The starting design was an antibody Fv, heavy and light chains together, posed against Prp, the ribosomal processing cysteine protease of Eubacteriales. Everything below about structure or binding was computed by a structure prediction model, and no assay has tested any of it. Residues are numbered sequentially along each chain, not by an antibody scheme.

Target, Prp: MIHTVVFRDQEDRVRGFHISGHAGYGQAGEDVVCAAVSMLAINTANAIERLAEDRFSMTADDEKGDMLYSVEGIPSREASLLLEALVLGLEGMADDENYAEYIDLTFQEV
Starting design, heavy then light chain: VH: QVQLQQSGAELVKPGASVKLSCKASGYDFTFYEMNWVRQRPEQGLEWIGWIQPYSGKTQYNEKFKGKATLTTDTSSSTAYMQLSRLTSEDSAVYFCARNDFLNQEIYWGQGTLVTVSA VL: DIVMTQSPATLSVTPGDRVSLSCRASQSVSENLHWYQQKSHESPRLLIKYATKLDSGIPSRFSGSGSGSDFTLSINSVEPEDVGVYYCQNTYGKTLTFGAGTKLELK

Folding the sequences together gives this model.
């Protein structure tokens, strides 16, 4: 099971995310979802770095399948859009009949 | 408890270098960016630069490029600032600080006094 | 770099006065602005974070307002212990910058 947590502030802005739970389990269906979630998260982090002015904090452990990411401060319009695109992708996988058993998505207020 | 414990006061001669430390505890050091701030006697606060411990990436205030060098040791949860080619203008208190925007907190070290004197 | 301009440089007040300290940014910083108080021979103390949020343990006579490029720190009724220097700090973008400070002193 891949666990995804999205952080939203009181203004409903996406501030960051935490992905965990993939520790090399080796099931083909879970591996596909893990690869998709990992690529989505990595691309979002890279896109904010290249396309927005925001500072951010991040750690990742590829061996444990753990990634923690946050934008520093109140996100710019560009970073907000990219983070909402991430949420759209995660929701799509969590709601999909073929993927839903391998991923959960929760929201945490910060 | 989040703590930023800075190294003790330094008395150094002009032209020398000094390496200041800021030991972090109570949080994931690798995750959060570390900032450094200078305050000269009877002067305001000056941002020096930041470092991302997870990548080693840095950004400096232009005033401090070539003067300050920021590094970290993630195994000891310690941030370092080396100040080179010291002059009397570098006599100041130096602070480390970090934001925790997820918990909406900002933490400061206690400061390190650097005195440059012949 | 984003330049932070504080005014006035010095403000002389009587206890009980309502005062306002100004901080202006050279470009929009949204709400990524913080206010610090520094008393003589002490480290800076965070007062207001993210333009308007009072830090834990700070008296309710302090408040912050503004967004974008114009910010105000207000003290509803100045106490003698509020003497010190007040700094604003920008944390938007790649550089973090402080204002030069406003010195608050008693008449």
């Amino acid at each position: 099971m891949i666990h995804t947590v999205v952080f939203r502030d009181q203004e409903d802005r996406v501030r960051g995310f935490h992905i965990s739970g993939h520790a090399g389990y080796g099931q083909a269906g879970e591996d596909v979802v893990c690869a998709a979630v990992s690529m989505l998260a990595i691309n979002t982090a890279n896109a904010i770095e290249r396309l927005a002015e925001d500072r951010f904090s991040m750690t990742a452990d590829d061996e444990k399948g753990d990634m923690l990411y946050s934008v520093e401060g109140i996100p710019s319009r560009e970073a907000s859009l990219l983070l909402e695109a991430l949420v759209l992708g995660l929701e799509g996988m969590a709601d999909d009949e073929n993927y839903a058993e391998y991923i959960d998505l929760t929201f945490q207020e910060v | 408890q989040v703590q930023l414990q800075q190294s003790g006061a330094e008395l150094v001669k002009p032209g020398a270098s000094v390496k200041l430390s800021c030991k972090a505890s109570g949080y994931d050091f690798t995750f959060y960016e570390m900032n450094w701030v200078r305050q000269r006697p009877e002067q305001g606060l000056e941002w020096i630069g930041w470092i991302q411990p997870y990548s080693g990436k840095t950004q400096y205030n232009e005033k401090f490029k070539g003067k300050a060098t920021l590094t970290t040791d993630t195994s000891s949860s310690t941030a370092y600032m080396q100040l080179s080619r010291l002059t009397s203008e570098d006599s100041a208190v130096y602070f480390c600080a970090r934001n925790d925007f997820l918990n909406q907190e900002i933490y400061w070290g206690q400061g390190t006094l650097v005195t440059v004197s012949a | 770099d984003i330049v932070m301009t504080q005014s006035p440089a010095t403000l002389s007040v009587t206890p009980g006065d309502r005062v306002s300290l100004s901080c202006r940014a050279s470009q929009s910083v949204s709400e990524n602005l913080h206010w610090y108080q520094q008393k003589s021979h002490e480290s800076p103390r965070l007062l207001i974070k993210y333009a308007t949020k009072l830090d834990s343990g700070i008296p309710s006579r302090f408040s912050g307002s503004g967004s974008g490029s114009d910010f105000t720190l207000s003290i509803n009724s100045v106490e003698p212990e509020d003497v010190g220097v007040y700094y604003c700090q920008n944390t938007y973008g790649k550089t973090l910058t402080f204002g030069a400070g406003t010195k608050l002193e008693l008449k």

The heavy chain covered the target strand from Phe56 to Thr59. Heavy Phe31 sat among target Ser57, Met58, Thr59, Leu68, Tyr69 and Ser70, with heavy Tyr54 beside it on Met58 and Thr59. Heavy Glu33 and Lys57 formed salt bridges with target Arg55 and Glu49, and heavy Phe101 and Leu102 reached the neighboring strands. The light chain held the edge: Asn32 and Tyr50 at target Gly73 and Ile74, and the loop from Thr91 to Leu96 around target Asp54 and Arg55.

Each design below edited the incumbent, meaning the best design so far, and replaced it only if predicted to bind better.

The edit was light Leu96→Asn. Predicted binding was weaker, so the starting design stayed the incumbent. Leu96 had rested against target Arg55. The model gave no reliable placement for Asn96, so its new contacts can't be read. Asparagine is more polar and offers less greasy surface, which may be why it was a poor swap.

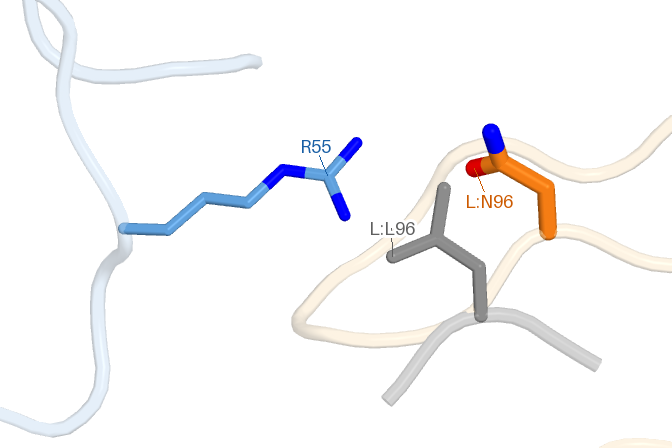
Light Leu96→Asn beside target Arg55, with the old side chain gray, the new one orange and the target's residues blue. Here and below, any dashes link polar atoms that lie close in one sampled model; the description keeps to bonds found in a majority of the models.

This design paired heavy Gln52→Tyr with light Leu96→Phe. It was predicted to bind worse, and the incumbent was kept. The side chain of heavy Gln52 had hydrogen-bonded to the backbone of target Phe56, while light Leu96 had packed against target Arg55. Neither new ring was placed with confidence. Both are bulkier than what they replaced, a possible cause, but the pair doesn't show which edit hurt.

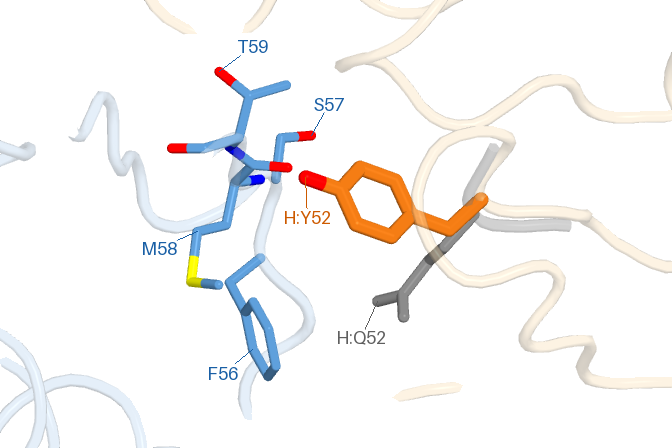
Heavy Gln52→Tyr laid onto the earlier design's pose, with target Phe56, Ser57, Met58 and Thr59.

Next came heavy Tyr54→Trp, with a negative predicted effect; the incumbent stood. Tyr54 had packed on target Met58 and Thr59. Trp54 kept the aromatic character, yet its position came out uncertain. Its larger ring system may simply have been too big for the space.

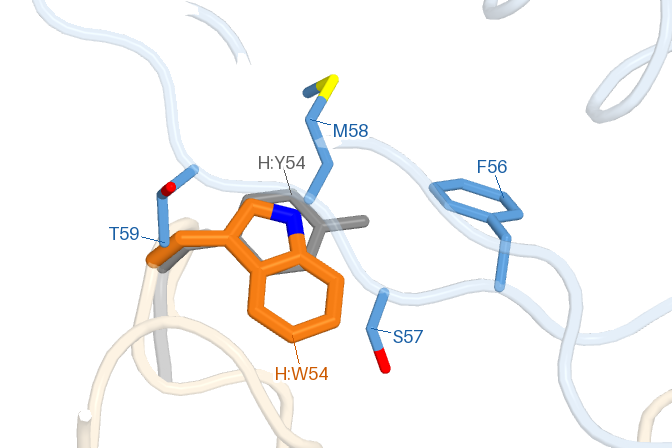
Heavy Tyr54→Trp near target Phe56, Ser57, Met58 and Thr59.

Two light-chain edits went in together: Asn32→Glu and Thr91→Val. The combination was predicted to be harmful and was dropped. Asn32 had touched target Gly73 and Ile74, and its side chain had hydrogen-bonded to the backbone of Ile74. Thr91 had used its own backbone to hydrogen-bond target Arg55. The model was unsure of both replacements. A negative charge beside greasy Ile74 is a plausible problem, though this design couldn't separate the two edits.

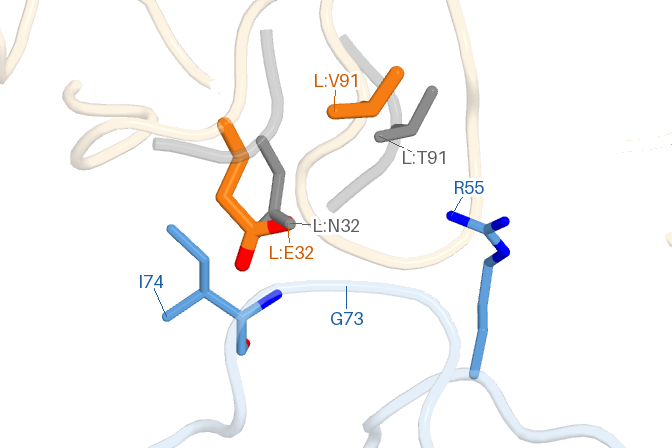
Light Asn32→Glu and Thr91→Val with target Arg55, Gly73 and Ile74.

The edit here was heavy Phe31→Ile. The design was predicted to bind more weakly, leaving the incumbent in place. Phe31 had the broadest set of contacts in the interface, from target Ser57 through Ser70, plus a backbone hydrogen bond to Ser57. No dependable contacts were modelled for Ile31. Isoleucine is also greasy but has no flat aromatic ring, and that may be what was missed.

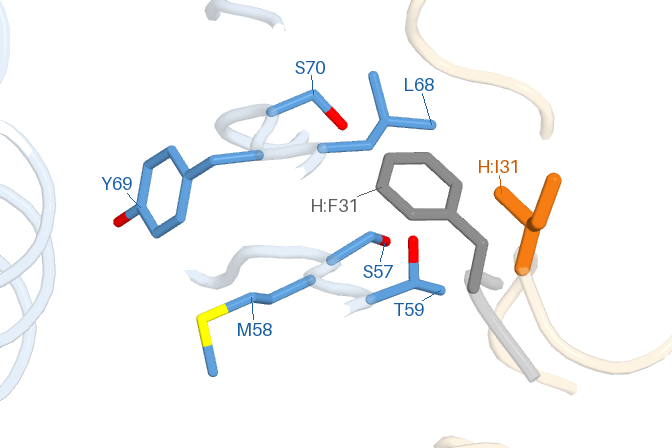
Heavy Phe31→Ile among target Ser57, Met58, Thr59, Leu68, Tyr69 and Ser70.

Heavy Asp28→Phe followed. Predicted binding was weaker, and the incumbent didn't change. Asp28 had sat at the rim, only grazing target Thr59, and Phe28 had no clear modelled position. So little contact was at stake that the interface doesn't explain the loss.

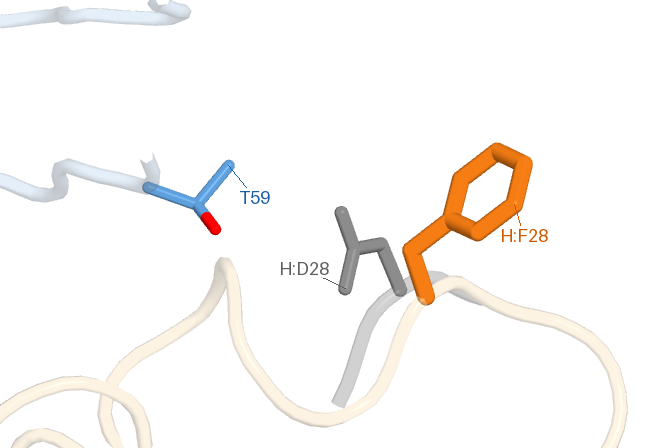
Heavy Asp28→Phe near target Thr59.

This design carried light Asn32→Asp alone. The edit was predicted to be harmful, so Asn32 stayed. The residue it replaced had contacted target Gly73 and Ile74 and hydrogen-bonded to the backbone of Ile74. Asp32 is nearly the same size, but its pose wasn't trustworthy. With size almost constant, the added negative charge is the likeliest culprit, and that also fits the earlier glutamate design.

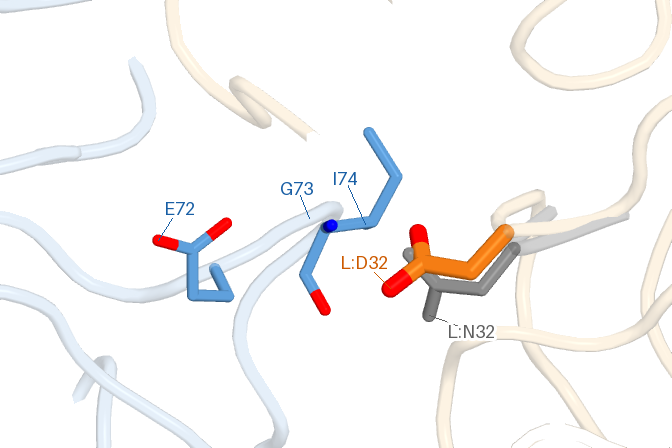
Light Asn32→Asp laid onto the earlier design's pose, with target Glu72, Gly73 and Ile74.

The edit was light Gly93→Gln. Predicted binding was stronger, and this design became the new incumbent. Gly93 had offered only a backbone hydrogen bond to target Arg55. Gln93 kept that bond and added a side chain that packed on target Glu53, a neutral polar partner for a charged residue, which probably helped. Elsewhere, light Lys53 gained a salt bridge with target Glu11, while heavy Thr30 lost its packing on Thr59 and light Asn32 its packing on Gly73.

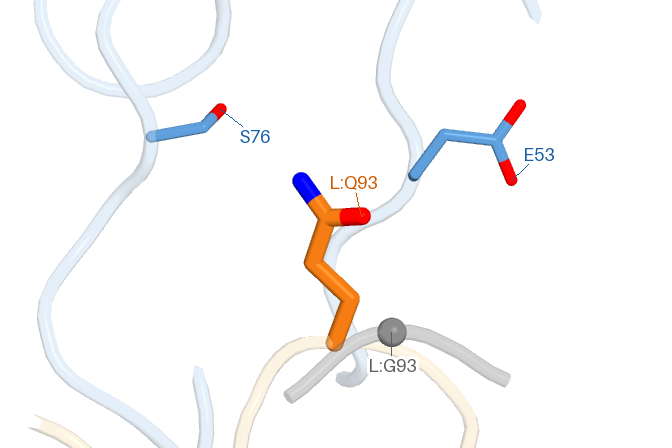
Light Gly93→Gln with target Glu53 and Ser76.

Light Glu31→Asp and light Gln93→Gly were made together. The design was predicted to bind much worse, and the incumbent held. Glu31 had only skimmed target Ile74, while Gln93 had packed on Glu53. Neither new residue was confidently placed. Removing the Gln93 side chain would give up its packing, but the size of the drop isn't explained by these contacts, and the edits weren't separated.

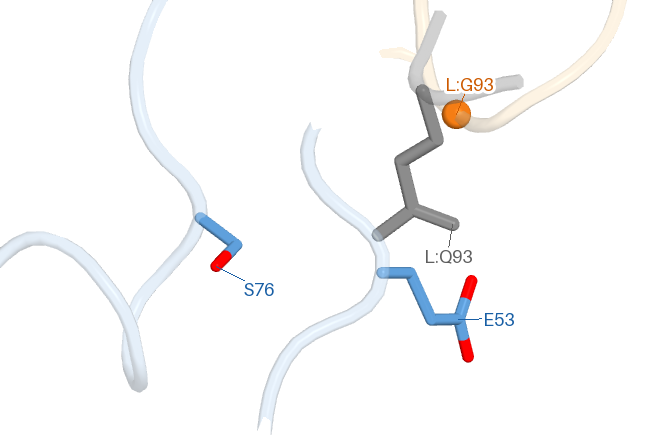
Light Gln93→Gly with target Glu53 and Ser76.

Another light-chain pair was Lys53→Glu with Gln93→Gly. The predicted effect was strongly negative, so both were discarded. Lys53 had formed a salt bridge with target Glu11, and Gln93 had packed on target Glu53. The model settled on no firm position for either replacement. Glu53 on the light chain would put like charge near target Glu11, a likely source of repulsion, though the loss of Gln93 may have contributed too.

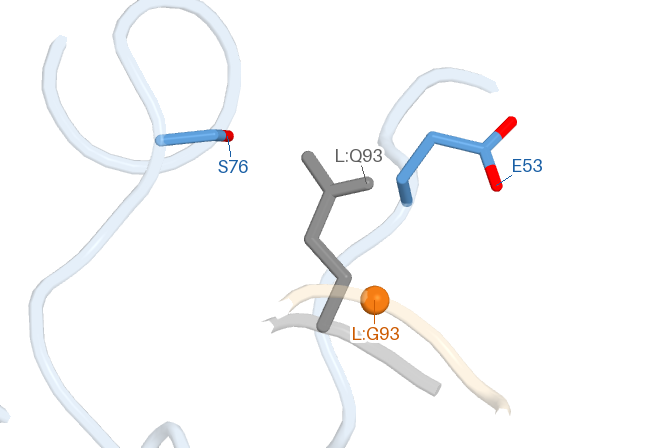
Light Gln93→Gly, from the design that also carried Lys53→Glu, with target Glu53 and Ser76.

Heavy Gln52→Phe and light Gln93→Arg were combined next. Predicted binding was far weaker, and the incumbent remained. Gln52 had hydrogen-bonded through its side chain to the backbone of target Phe56; phenylalanine can't make such a bond, a reasonable suspect. Arg93 took the place of a side chain packed on target Glu53. Both new residues were left without a reliable pose, so the blame can't be divided.

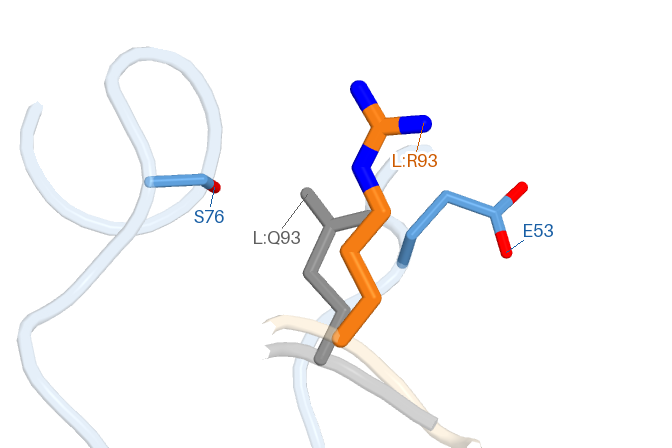
Light Gln93→Arg laid onto the earlier design's pose, with target Glu53 and Ser76.

This design joined heavy Tyr54→Asp to light Tyr50→Ser. It was predicted to bind far more weakly and wasn't carried forward. Heavy Tyr54 had packed on target Met58 and Thr59, and light Tyr50 on target Gly73 and Ile74. Their replacements had no well-defined contacts. Two aromatic rings were swapped for small polar groups, so lost packing is a fair inference, with the share of each unknown.

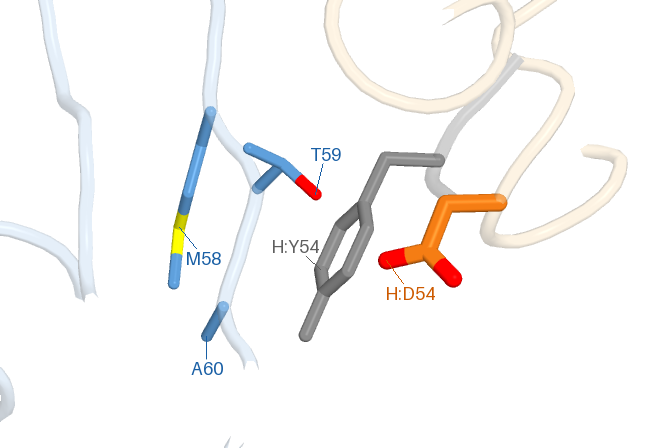
Heavy Tyr54→Asp laid onto the earlier design's pose, with target Met58, Thr59 and Ala60.

Heavy Tyr54→Ala was tried by itself. The edit was predicted to be very harmful, and Tyr54 stayed. The tyrosine had covered target Met58 and Thr59, whereas Ala54 was not placed with any certainty. Alanine is probably too small to fill that space.

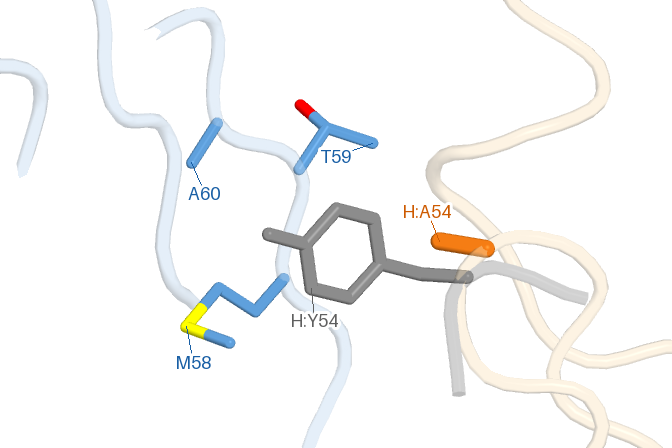
Heavy Tyr54→Ala with target Met58, Thr59 and Ala60.

The edit was light Thr91→Val. It was predicted to be harmless, with binding about the same, and the incumbent was kept. Thr91 had hydrogen-bonded target Arg55 through its backbone, and Val91 did likewise, which would explain the tolerance. Heavy Leu102 also picked up packing on target Val110, with no visible benefit.

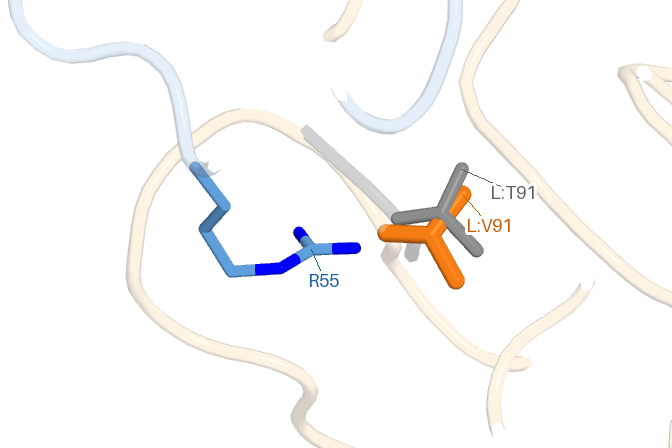
Light Thr91→Val with target Arg55.

Heavy Tyr32→Arg came next. Predicted binding fell sharply, and the incumbent was untouched. Tyr32 had made only slight contact with target Ser57, and Arg32 had no settled pose. The direct contacts don't account for so large a loss.

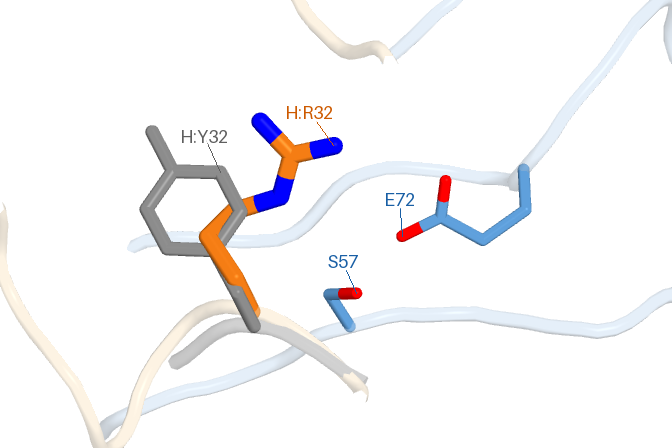
Heavy Tyr32→Arg with target Ser57 and Glu72.

This design had heavy Phe31→Leu. It was predicted to bind far worse, so Phe31 was retained. The phenylalanine had spanned target Ser57, Met58, Thr59, Leu68 and Tyr69, and no convincing placement emerged for Leu31. As with isoleucine, the side chain stayed greasy but lost its aromatic ring, the likeliest reason.

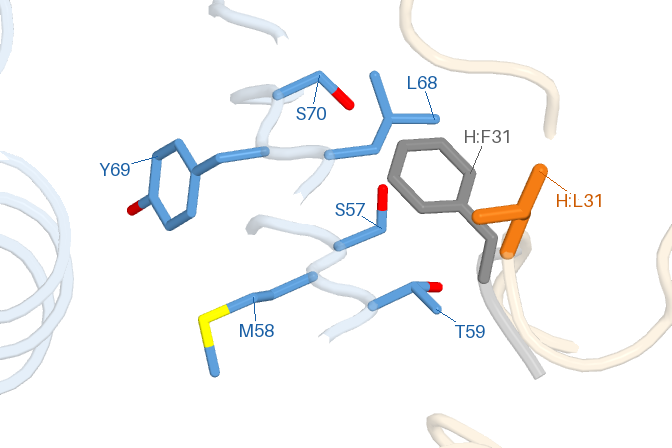
Heavy Phe31→Leu among target Ser57, Met58, Thr59, Leu68, Tyr69 and Ser70.

Two heavy-chain edits, Phe31→Tyr and Phe101→Pro, arrived together. Predicted binding was far stronger, and the design became the incumbent. Tyr31 kept the backbone hydrogen bond to target Ser57 and most of the packing, lost Tyr69, and gained a hydrogen bond to target Ser70. Pro101 kept its packing on target Ser70 and Glu72 but gave up Arg15. Heavy Asn99 gained a hydrogen bond to Glu72. The new polar contacts may have helped, but the gain can't be assigned to either edit.

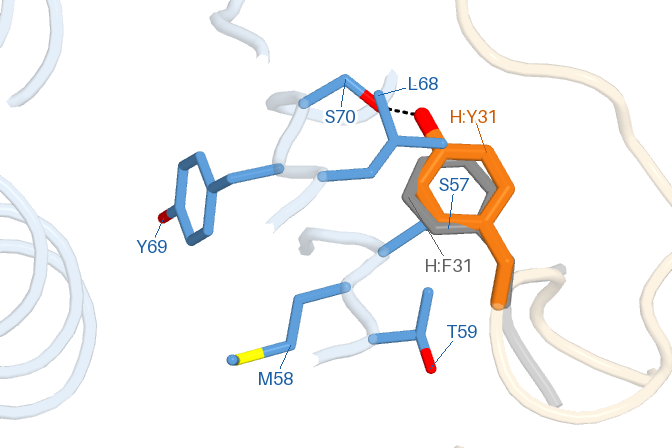
Heavy Phe31→Tyr among target Ser57, Met58, Thr59, Leu68, Tyr69 and Ser70.

The edits were heavy Tyr31→Phe and heavy Tyr32→Leu. This design was predicted to bind more tightly and took over as the incumbent. Phe31 regained packing on target Tyr69 but lost both hydrogen bonds, to Ser57 and Ser70. Leu32, like Tyr32, only brushed Ser57. Light Tyr50 gained a hydrogen bond to the backbone of target Glu72. More greasy surface may have suited this patch, though the two edits weren't tested apart.

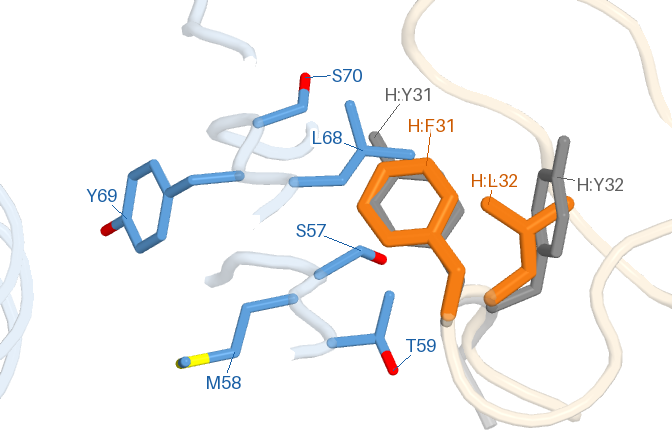
Heavy Tyr31→Phe and Tyr32→Leu with target Ser57, Met58, Thr59, Leu68, Tyr69 and Ser70.

That last incumbent was the best design overall, predicted to bind far better than the start. It differed by light Gly93→Gln, heavy Phe101→Pro and heavy Tyr32→Leu.

Best design, heavy then light chain: VH: QVQLQQSGAELVKPGASVKLSCKASGYDFTFLEMNWVRQRPEQGLEWIGWIQPYSGKTQYNEKFKGKATLTTDTSSSTAYMQLSRLTSEDSAVYFCARNDPLNQEIYWGQGTLVTVSA VL: DIVMTQSPATLSVTPGDRVSLSCRASQSVSENLHWYQQKSHESPRLLIKYATKLDSGIPSRFSGSGSGSDFTLSINSVEPEDVGVYYCQNTYQKTLTFGAGTKLELK

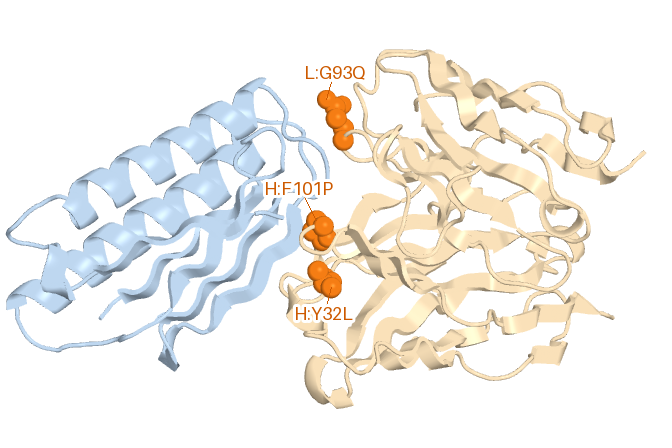
The whole complex, target pale blue and binder pale orange, with the side chains that differ from the start as orange spheres.

As for what this target wants, the predictions favored an aromatic side chain at heavy 31, over target Ser57 to Tyr69. Phenylalanine and tyrosine both appeared in improved designs, while isoleucine and leucine lost. Heavy 54 favored tyrosine: tryptophan and alanine each failed alone, and aspartate failed in a pair. Light 32 favored neutral asparagine at target Gly73 and Ile74, with acids best avoided.

Light 93 favored glutamine over glycine, next to target Glu53; arginine there was tried only alongside another edit. Light 91 tolerated valine, since its backbone did the work. At light 96, leucine against target Arg55 beat asparagine, and phenylalanine lost only in a pair. Heavy 52 looked best as glutamine, though both aromatic replacements came with other edits. Proline at heavy 101 and leucine at heavy 32 belonged to improved pairs, so their separate worth is unproven; arginine at 32 was clearly disfavored.

Charge deserves matching too. Heavy Glu33 with target Arg55, and heavy Lys57 with target Glu49, kept their salt bridges throughout the improved designs, but neither was ever edited, so their importance is inferred from contacts alone.